# Reading the interface of a minibinder against an arsenate reductase family protein

The target is an Actinomycetes protein classed among arsenate reductases and related proteins of the glutaredoxin family.

Target sequence: MKRLYIDKVHPEVFKALAAASQAASDAAEEAGLGLDLVELVKVRASQINGCLICLSIHMDVAREAGVPQRKLDLLTSWQEKKSPFTDEERAALALAEEVTRVDDTLAMDRALEIAGDAFTPEQVSAIAWNTIMIGAMNRLSIVSGHPPRR

Starting binder sequence: NELMKKLLRASEFYVDQVEEEEEEDDDDDDDDMSFEDFESEQRFRRFRRILKKYIRKLMGEGGAEELVEEIEKMDPEELFEFAKALTKILKENQ

In silico complex, binder last:
């Protein structure tokens, strides 16, 4: 049985998701978020959800956007105090963790507070929306079984 | 020169990704956006943004504006050809 690519079975649904994903990307850029920070968030969300192709794509994009390989190697341990992540990166990652998992109300409230101290409301909203969108793309890709490039 | 090395890597990576895309997509005959079409468009947009950033850093803000405006107007084929030429020039100046 061929793998069912749900983006091809229901292309109108995927078209709407793609438009929303582009809007989220635009919102982050307009809010002044660096592509490096946004891609770091997308890598982390993809790690949590276990999306093979999304992780492959966004690892490469994060490096090209300027994220050092050392940070990417250590990303799963970003919470450790000695990790090489800045306070700004840690605030974005804390929010991304909670938006991805959506399983702890108190942790979400704390992550939003930390993000609000580091970012403007527009930036916080854009981080959350980009995490939501990559989460949807992760799930779509996992269900469909899209292979990584190469 | 660290900026030029970063630009070379980004440009070379983009060229490689576009070339791999052409090899894999022989049979696409539909009008609708697929996951692969979406990623191709995102790759183009992300590289264009990265390229403009590095051009501004390399040429200074006053010197870069005309080239940045030209890059912004490029379609995917134009940007790909620009990236190929840029990669060649940067490798030759290593």
């Amino acid at each position: 049985m061929k793998r069912l690519y749900i983006d091809k079975v229901h292309p109108e649904v995927f078209k709407a998701l793609a438009a929303a994903s582009q809007a989220a990307s635009d919102a982050a850029e307009e809010a002044g978020l660096g592509l490096d920070l946004v891609e770091l968030v997308k890598v982390r969300a993809s790690q949590i959800n276990g999306c093979l192709i999304c992780l492959s794509i966004h690892m490469d994009v994060a490096r090209e956007a300027g994220v050092p390989q050392r940070k990417l190697d250590l990303l799963t341990s970003w919470q450790e105090k000695k990790s090489p992540f800045t306070d700004e990166e840690r605030a974005a990652l804390a929010l991304a963790e909670e938006v991805t998992r959506v399983d702890d109300t108190l942790a979400m409230d704390r992550a939003l507070e930390i993000a609000g101290d580091a970012f403007t409301p527009e930036q916080v909203s854009a981080i959350a929306w980009n995490t939501i969108m990559i989460g949807a793309m992760n799930r779509l890709s996992i269900v469909s079984g899209h292979p990584p490039r190469r | 020169n660290e900026l030029m090395k970063k630009l070379l890597r980004a440009s070379e990576f983009y060229v490689d990704q576009v070339e791999e895309e052409e090899e894999e997509d022989d049979d696409d005959d539909d009008d609708d956006m697929s996951f692969e079409d979406f990623e191709s468009e995102q790759r183009f947009r992300r590289f264009r943004r990265i390229l403009k950033k590095y051009i501004r850093k390399l040429m200074g803000e006053g010197g870069a504006e005309e080239l940045v405006e030209e890059i912004e107007k490029m379609d995917p084929e134009e940007l790909f050809e620009f990236a190929k030429a840029l990669t060649k020039i940067l490798k030759e100046n290593q």

All structures and outcomes here are computed rather than measured, so real binding may differ.

## The aromatic contacts

Q: Would changing the binder's A to R at position 10, F to R at position 13 and F to V at position 38 be a step backward?

A: Yes, predicted binding worsens greatly, and the starting design remains the parent. In it, binder F13 rests against target D60 and E64, and binder F38 against target F14, A18, S21 and M137. The mutant cannot be placed reliably. Losing both rings is a plausible cause, but no substitution is tested separately.

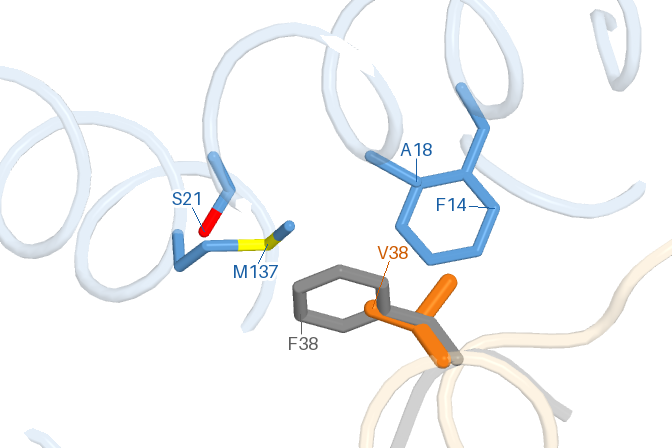
F to V at binder position 38 beside target F14, A18, S21 and M137, with the old side chain gray, the new one orange and target residues blue. Throughout, dashed lines are the polar contacts of just the one model drawn; the text counts only contacts that most of the models share.

Q: Would a mutant with F to W at position 13 outcompete the parent?

A: Yes, by a large predicted margin, and it becomes the parent. Binder W13 keeps target D60 and E64 and also reaches V61, while binder R46 gains a salt bridge to target E39. The larger indole ring probably covers more of this target helix, including the nonpolar stems of its acidic side chains.

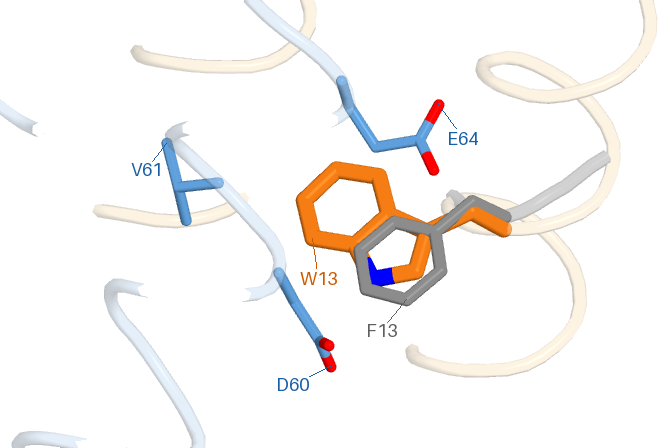
F to W at binder position 13, with target D60, V61 and E64.

## Charged side chains along the helices

Q: Do R to S at position 9, E to L at position 20 and R to W at position 49 together improve or worsen binding?

A: They worsen predicted binding, so the parent stays. The three binder positions lose salt bridges to target E64, R149 and E29, respectively, although binder K52 picks up E29. Binder W49 still lies against target E29 and L35 but lacks arginine's hydrogen bond to the target L33 backbone, suggesting that bulk alone is a poor replacement here.

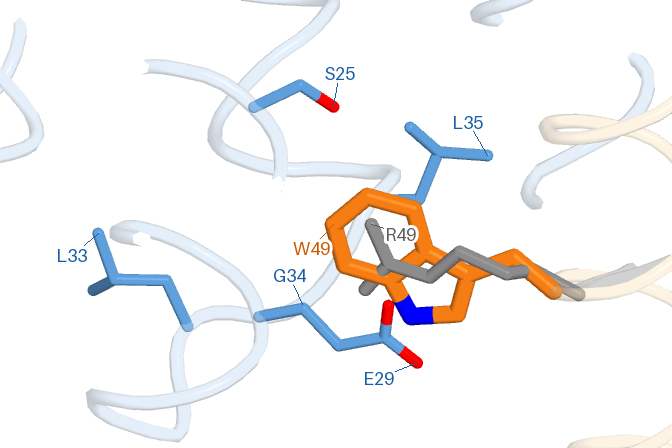
R to W at binder position 49, with target E29, L33 and L35.

Q: If D to A at position 26, D to R at position 28 and R to W at position 43 were the only differences from the parent, would binding remain the same?

A: No, it is expected to decrease, and the mutant is dropped. The two loop positions have little or no target contact. Binder W43 replaces a positive charge near target R149 and meets target I57 and V61, but binder R46 loses its contacts with target L35 and E39. An attractive new contact may thus come at a neighbor's expense, though the cause is not isolated.

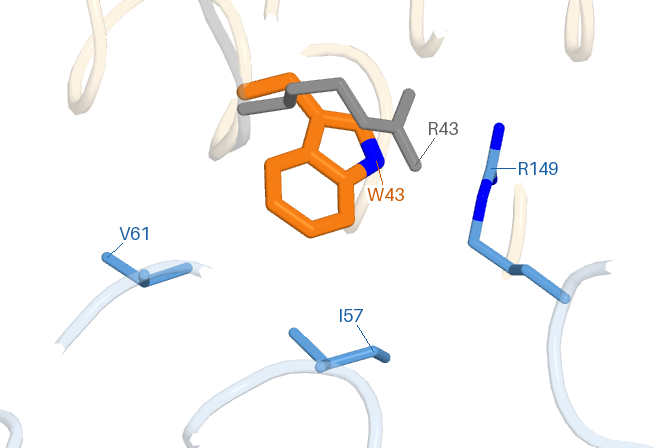
R to W at binder position 43, with target I57, V61 and R149.

Q: Does combining K to Y at position 6, R to W at position 9 and R to I at position 43 raise, lower or preserve binding?

A: It sharply lowers predicted binding, and the parent is kept. In the parent, binder K6 grazes target E64, binder R9 forms a salt bridge with it, and binder R43 sits near target R149. The mutant has no dependable bound arrangement, so its contacts cannot explain the loss.

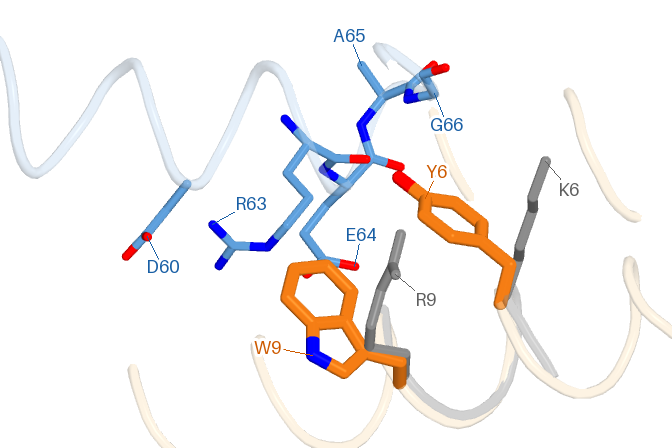
R to W at binder position 9 and K to Y at position 6, laid onto the parent's pose near target D60, R63 and E64.

Q: Would A to K at position 10, E to Y at position 24 and R to Q at position 43 set this binder back?

A: Yes, modelled binding is far worse, and none is retained. Binder K10 adds a salt bridge to target E64, Y24 makes no lasting contact, and Q43 only brushes target V61. Meanwhile, binder E20 loses its hold on target R150. A long side chain in place of the closely seated alanine might shift the first helix, but that is an inference.

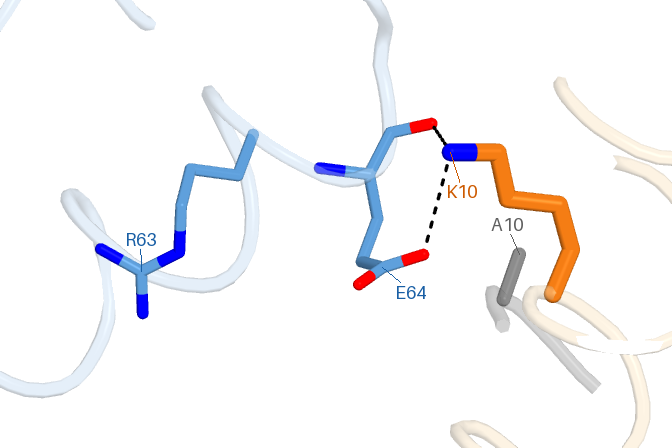
A to K at binder position 10, with target R63 and E64.

Q: Would a mutant with R to S at position 9, E to L at position 20 and E to D at position 21 outcompete the parent?

A: Yes, it is predicted to, and all three substitutions join W13 in the new parent. Binder S9 hydrogen bonds to target E64 and binder L20 leans on target R149, each giving up a salt bridge. Binder D21 forms one with target R149, which the longer E21 hardly touched. The earlier mutant containing S9 and L20 lost, so the difference lies in gaining D21, keeping binder R49, or both.

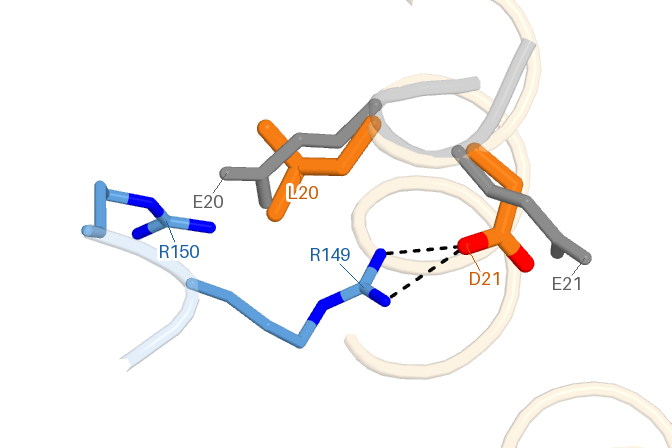
E to L at binder position 20 and E to D at position 21, with target R149 and R150.

## The loop and second helix

Q: Does M to F at position 33 improve or worsen binding?

A: Neither; it looks neutral in the prediction and is not kept. In the binder's loop, M33 touches target F14, and the new ring extends to target K15 and A18. Binder F35 loses target M137, however, which may offset the gain.

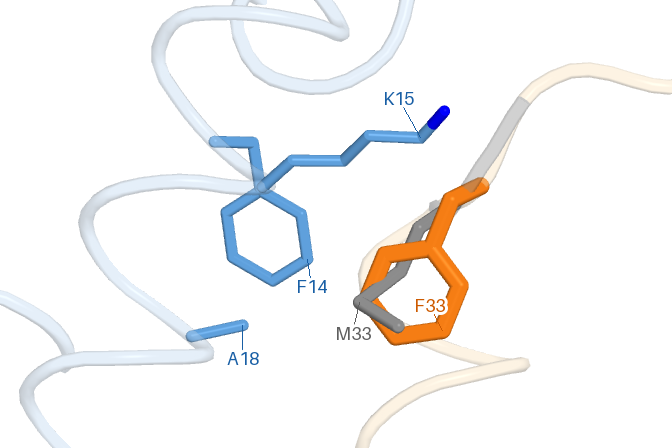
M to F at binder position 33, with target F14, K15 and A18.

Q: If E to P at position 36 were the only difference from the parent, would binding remain the same?

A: No, it is predicted to fall steeply, so E36 stays. This binder glutamate sits near the like-charged target D7, yet replacing it leaves no credible placement on the target. Proline restricts the backbone and lacks an amide hydrogen, so it may disturb the adjacent binder F35, which contacts target F14, I53, I57, M137 and H146.

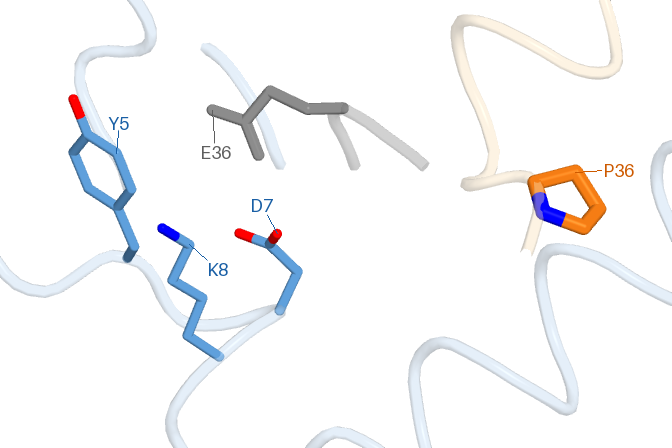
E to P at binder position 36, laid onto the parent's pose near target Y5, D7 and K8.

Q: Does K to R at position 52 raise, lower or preserve binding?

A: It preserves computed binding, and the parent is unchanged. Binder K52 has no stable target partner, whereas R52 forms a salt bridge with target E29. Binder R49 already pairs with that glutamate, so another partner may add little.

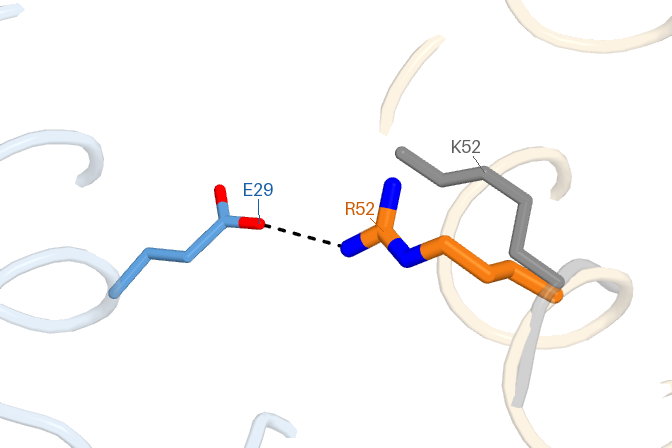
K to R at binder position 52, with target E29.

Q: Would E to Q at position 39 be a step backward for this binder?

A: No, the prediction is more like standing still, and the parent stays. Both side chains rest on target I57, suggesting that their similar shape matters more than charge.

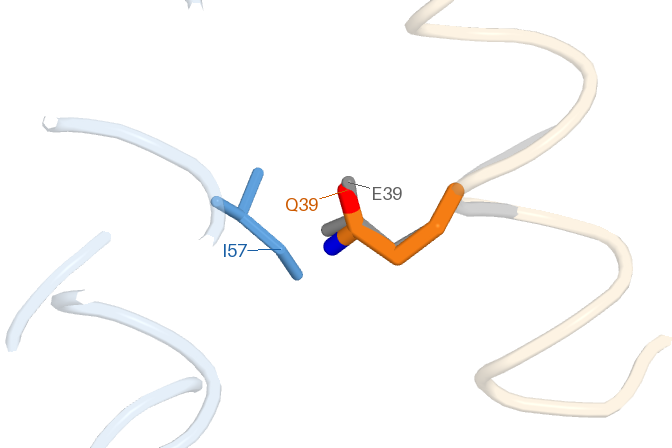
E to Q at binder position 39, with target I57.

Q: Would a mutant with F to L at position 38, R to Y at position 46 and K to N at position 53 outcompete the parent?

A: No, it is expected to lose heavily and is set aside. Binder L38 no longer reaches target S21, and binder F35 loses target I57 and M137. Binder Y46 trades a salt bridge for hydrogen bonds to target E39 and K42, while N53 drops a hydrogen bond to the target A65 backbone. Looser nonpolar packing would fit both this result and the earlier valine at position 38, but each came with other substitutions.

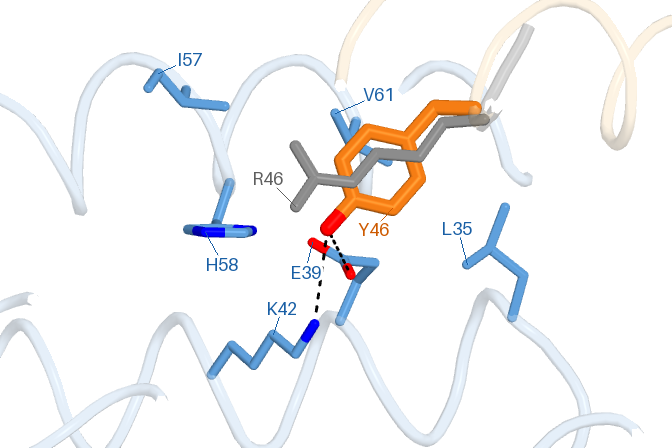
R to Y at binder position 46, with target L35, E39, K42, H58 and V61.

## Around the edges of the interface

Q: Do M to F at position 33, E to Q at position 41 and Y to H at position 54 improve or worsen binding?

A: Neither; modelled binding is about level, and the parent remains. Binder F33 again adds target K15 and A18, while position 41 stays out of steady contact. Binder H54 keeps tyrosine's hydrogen bond to the target E64 backbone, so either ring appears to serve.

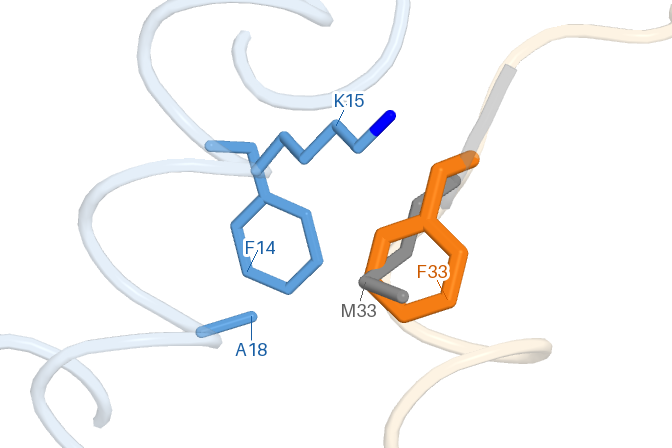
M to F at binder position 33, beside target F14, K15 and A18.

Q: With only L to P at position 3, M to F at position 33 and Y to H at position 54, would binding remain the same?

A: Yes, it is predicted to stay about the same, and nothing is carried forward. Binder position 3 has no steady target contact, and lying near the chain's start may help it tolerate proline. Binder F33 and H54 behave as before. Binder K53 gains a salt bridge to target D36, while binder F35 loses target M137.

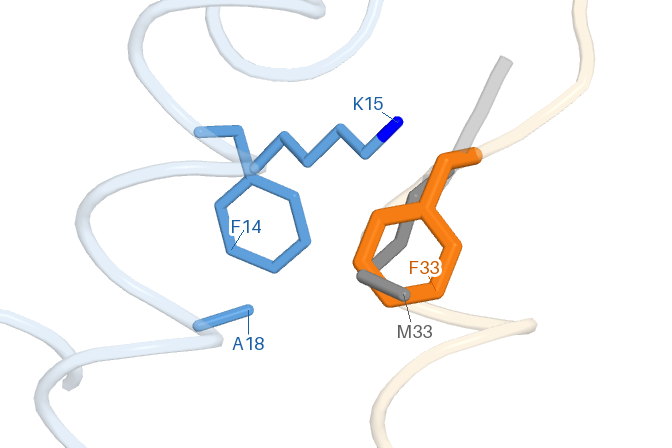
Target F14, K15 and A18 around the substitution of M to F at binder position 33.

Q: Does combining D to R at position 16, R to D at position 46 and Y to W at position 54 raise, lower or preserve binding?

A: It preserves predicted binding, leaving the parent in place. Binder positions 16 and 46 exchange salt bridges for like-charge pairings with target R150 and E39, respectively. Binder W54 adds contact with target G66, and binder K53 pairs with target D36. These gains may compensate, or the lost bridges may contribute little; the contacts do not settle which.

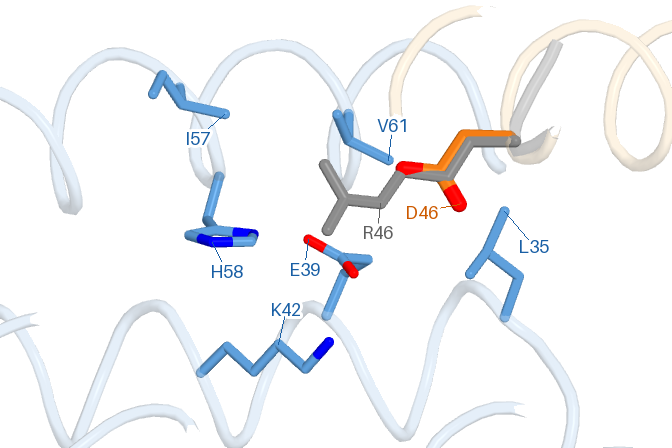
R to D at binder position 46, with target L35, E39, K42 and V61.

Q: Would Q to E at position 17 be a step backward?

A: No, computed binding holds roughly steady, and Q17 is kept. Binder E17 retains the backbone hydrogen bond to target R149 and forms a salt bridge with it, but also lies near target D60. Attraction and repulsion plausibly cancel.

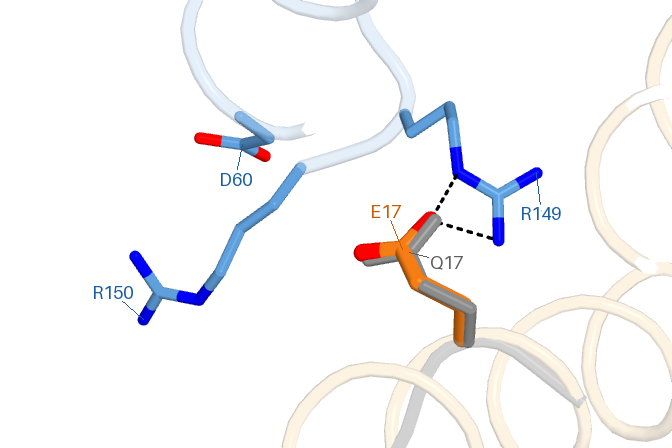
Q to E at binder position 17, with target D60, R149 and R150.

## The whole interface

The best design carries R to S at position 9, F to W at position 13, E to L at position 20 and E to D at position 21. Its predicted binding is far better than the starting design's.

Final sequence: NELMKKLLSASEWYVDQVELDEEEDDDDDDDDMSFEDFESEQRFRRFRRILKKYIRKLMGEGGAEELVEEIEKMDPEELFEFAKALTKILKENQ

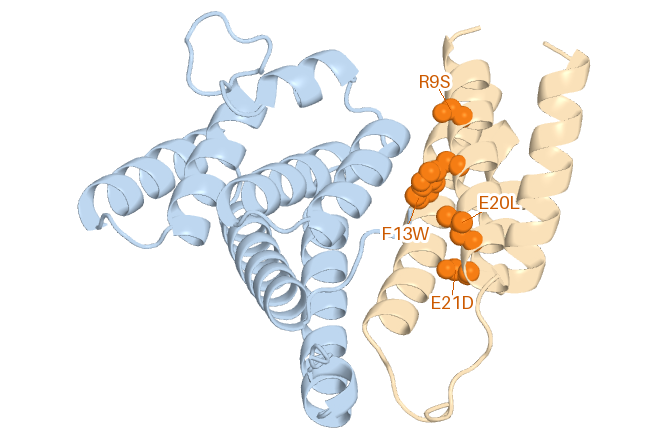
The final complex, with the target pale blue, the binder pale orange and side chains that differ from the start as orange spheres.

The predictions favor aromatic anchors supported by polar contacts. Binder W13, against target D60, V61 and E64, is the only gain traced to a single substitution. Binder F35 and F38 cover the nonpolar patch around target F14 and M137. Around them, the favored combination has aspartate at binder position 21 facing target R149, and arginine at position 49 engaging target E29 and the L33 backbone.

The predictions disfavor proline at binder position 36. Less certainly, because the substitutions came in groups, they also disfavor smaller side chains at 38, long basic ones at 10 and replacing R43. A ring at 33 or an extra salt bridge from 17 or 52 brings no clear predicted benefit, so added contacts alone are a poor guide to what this target wants.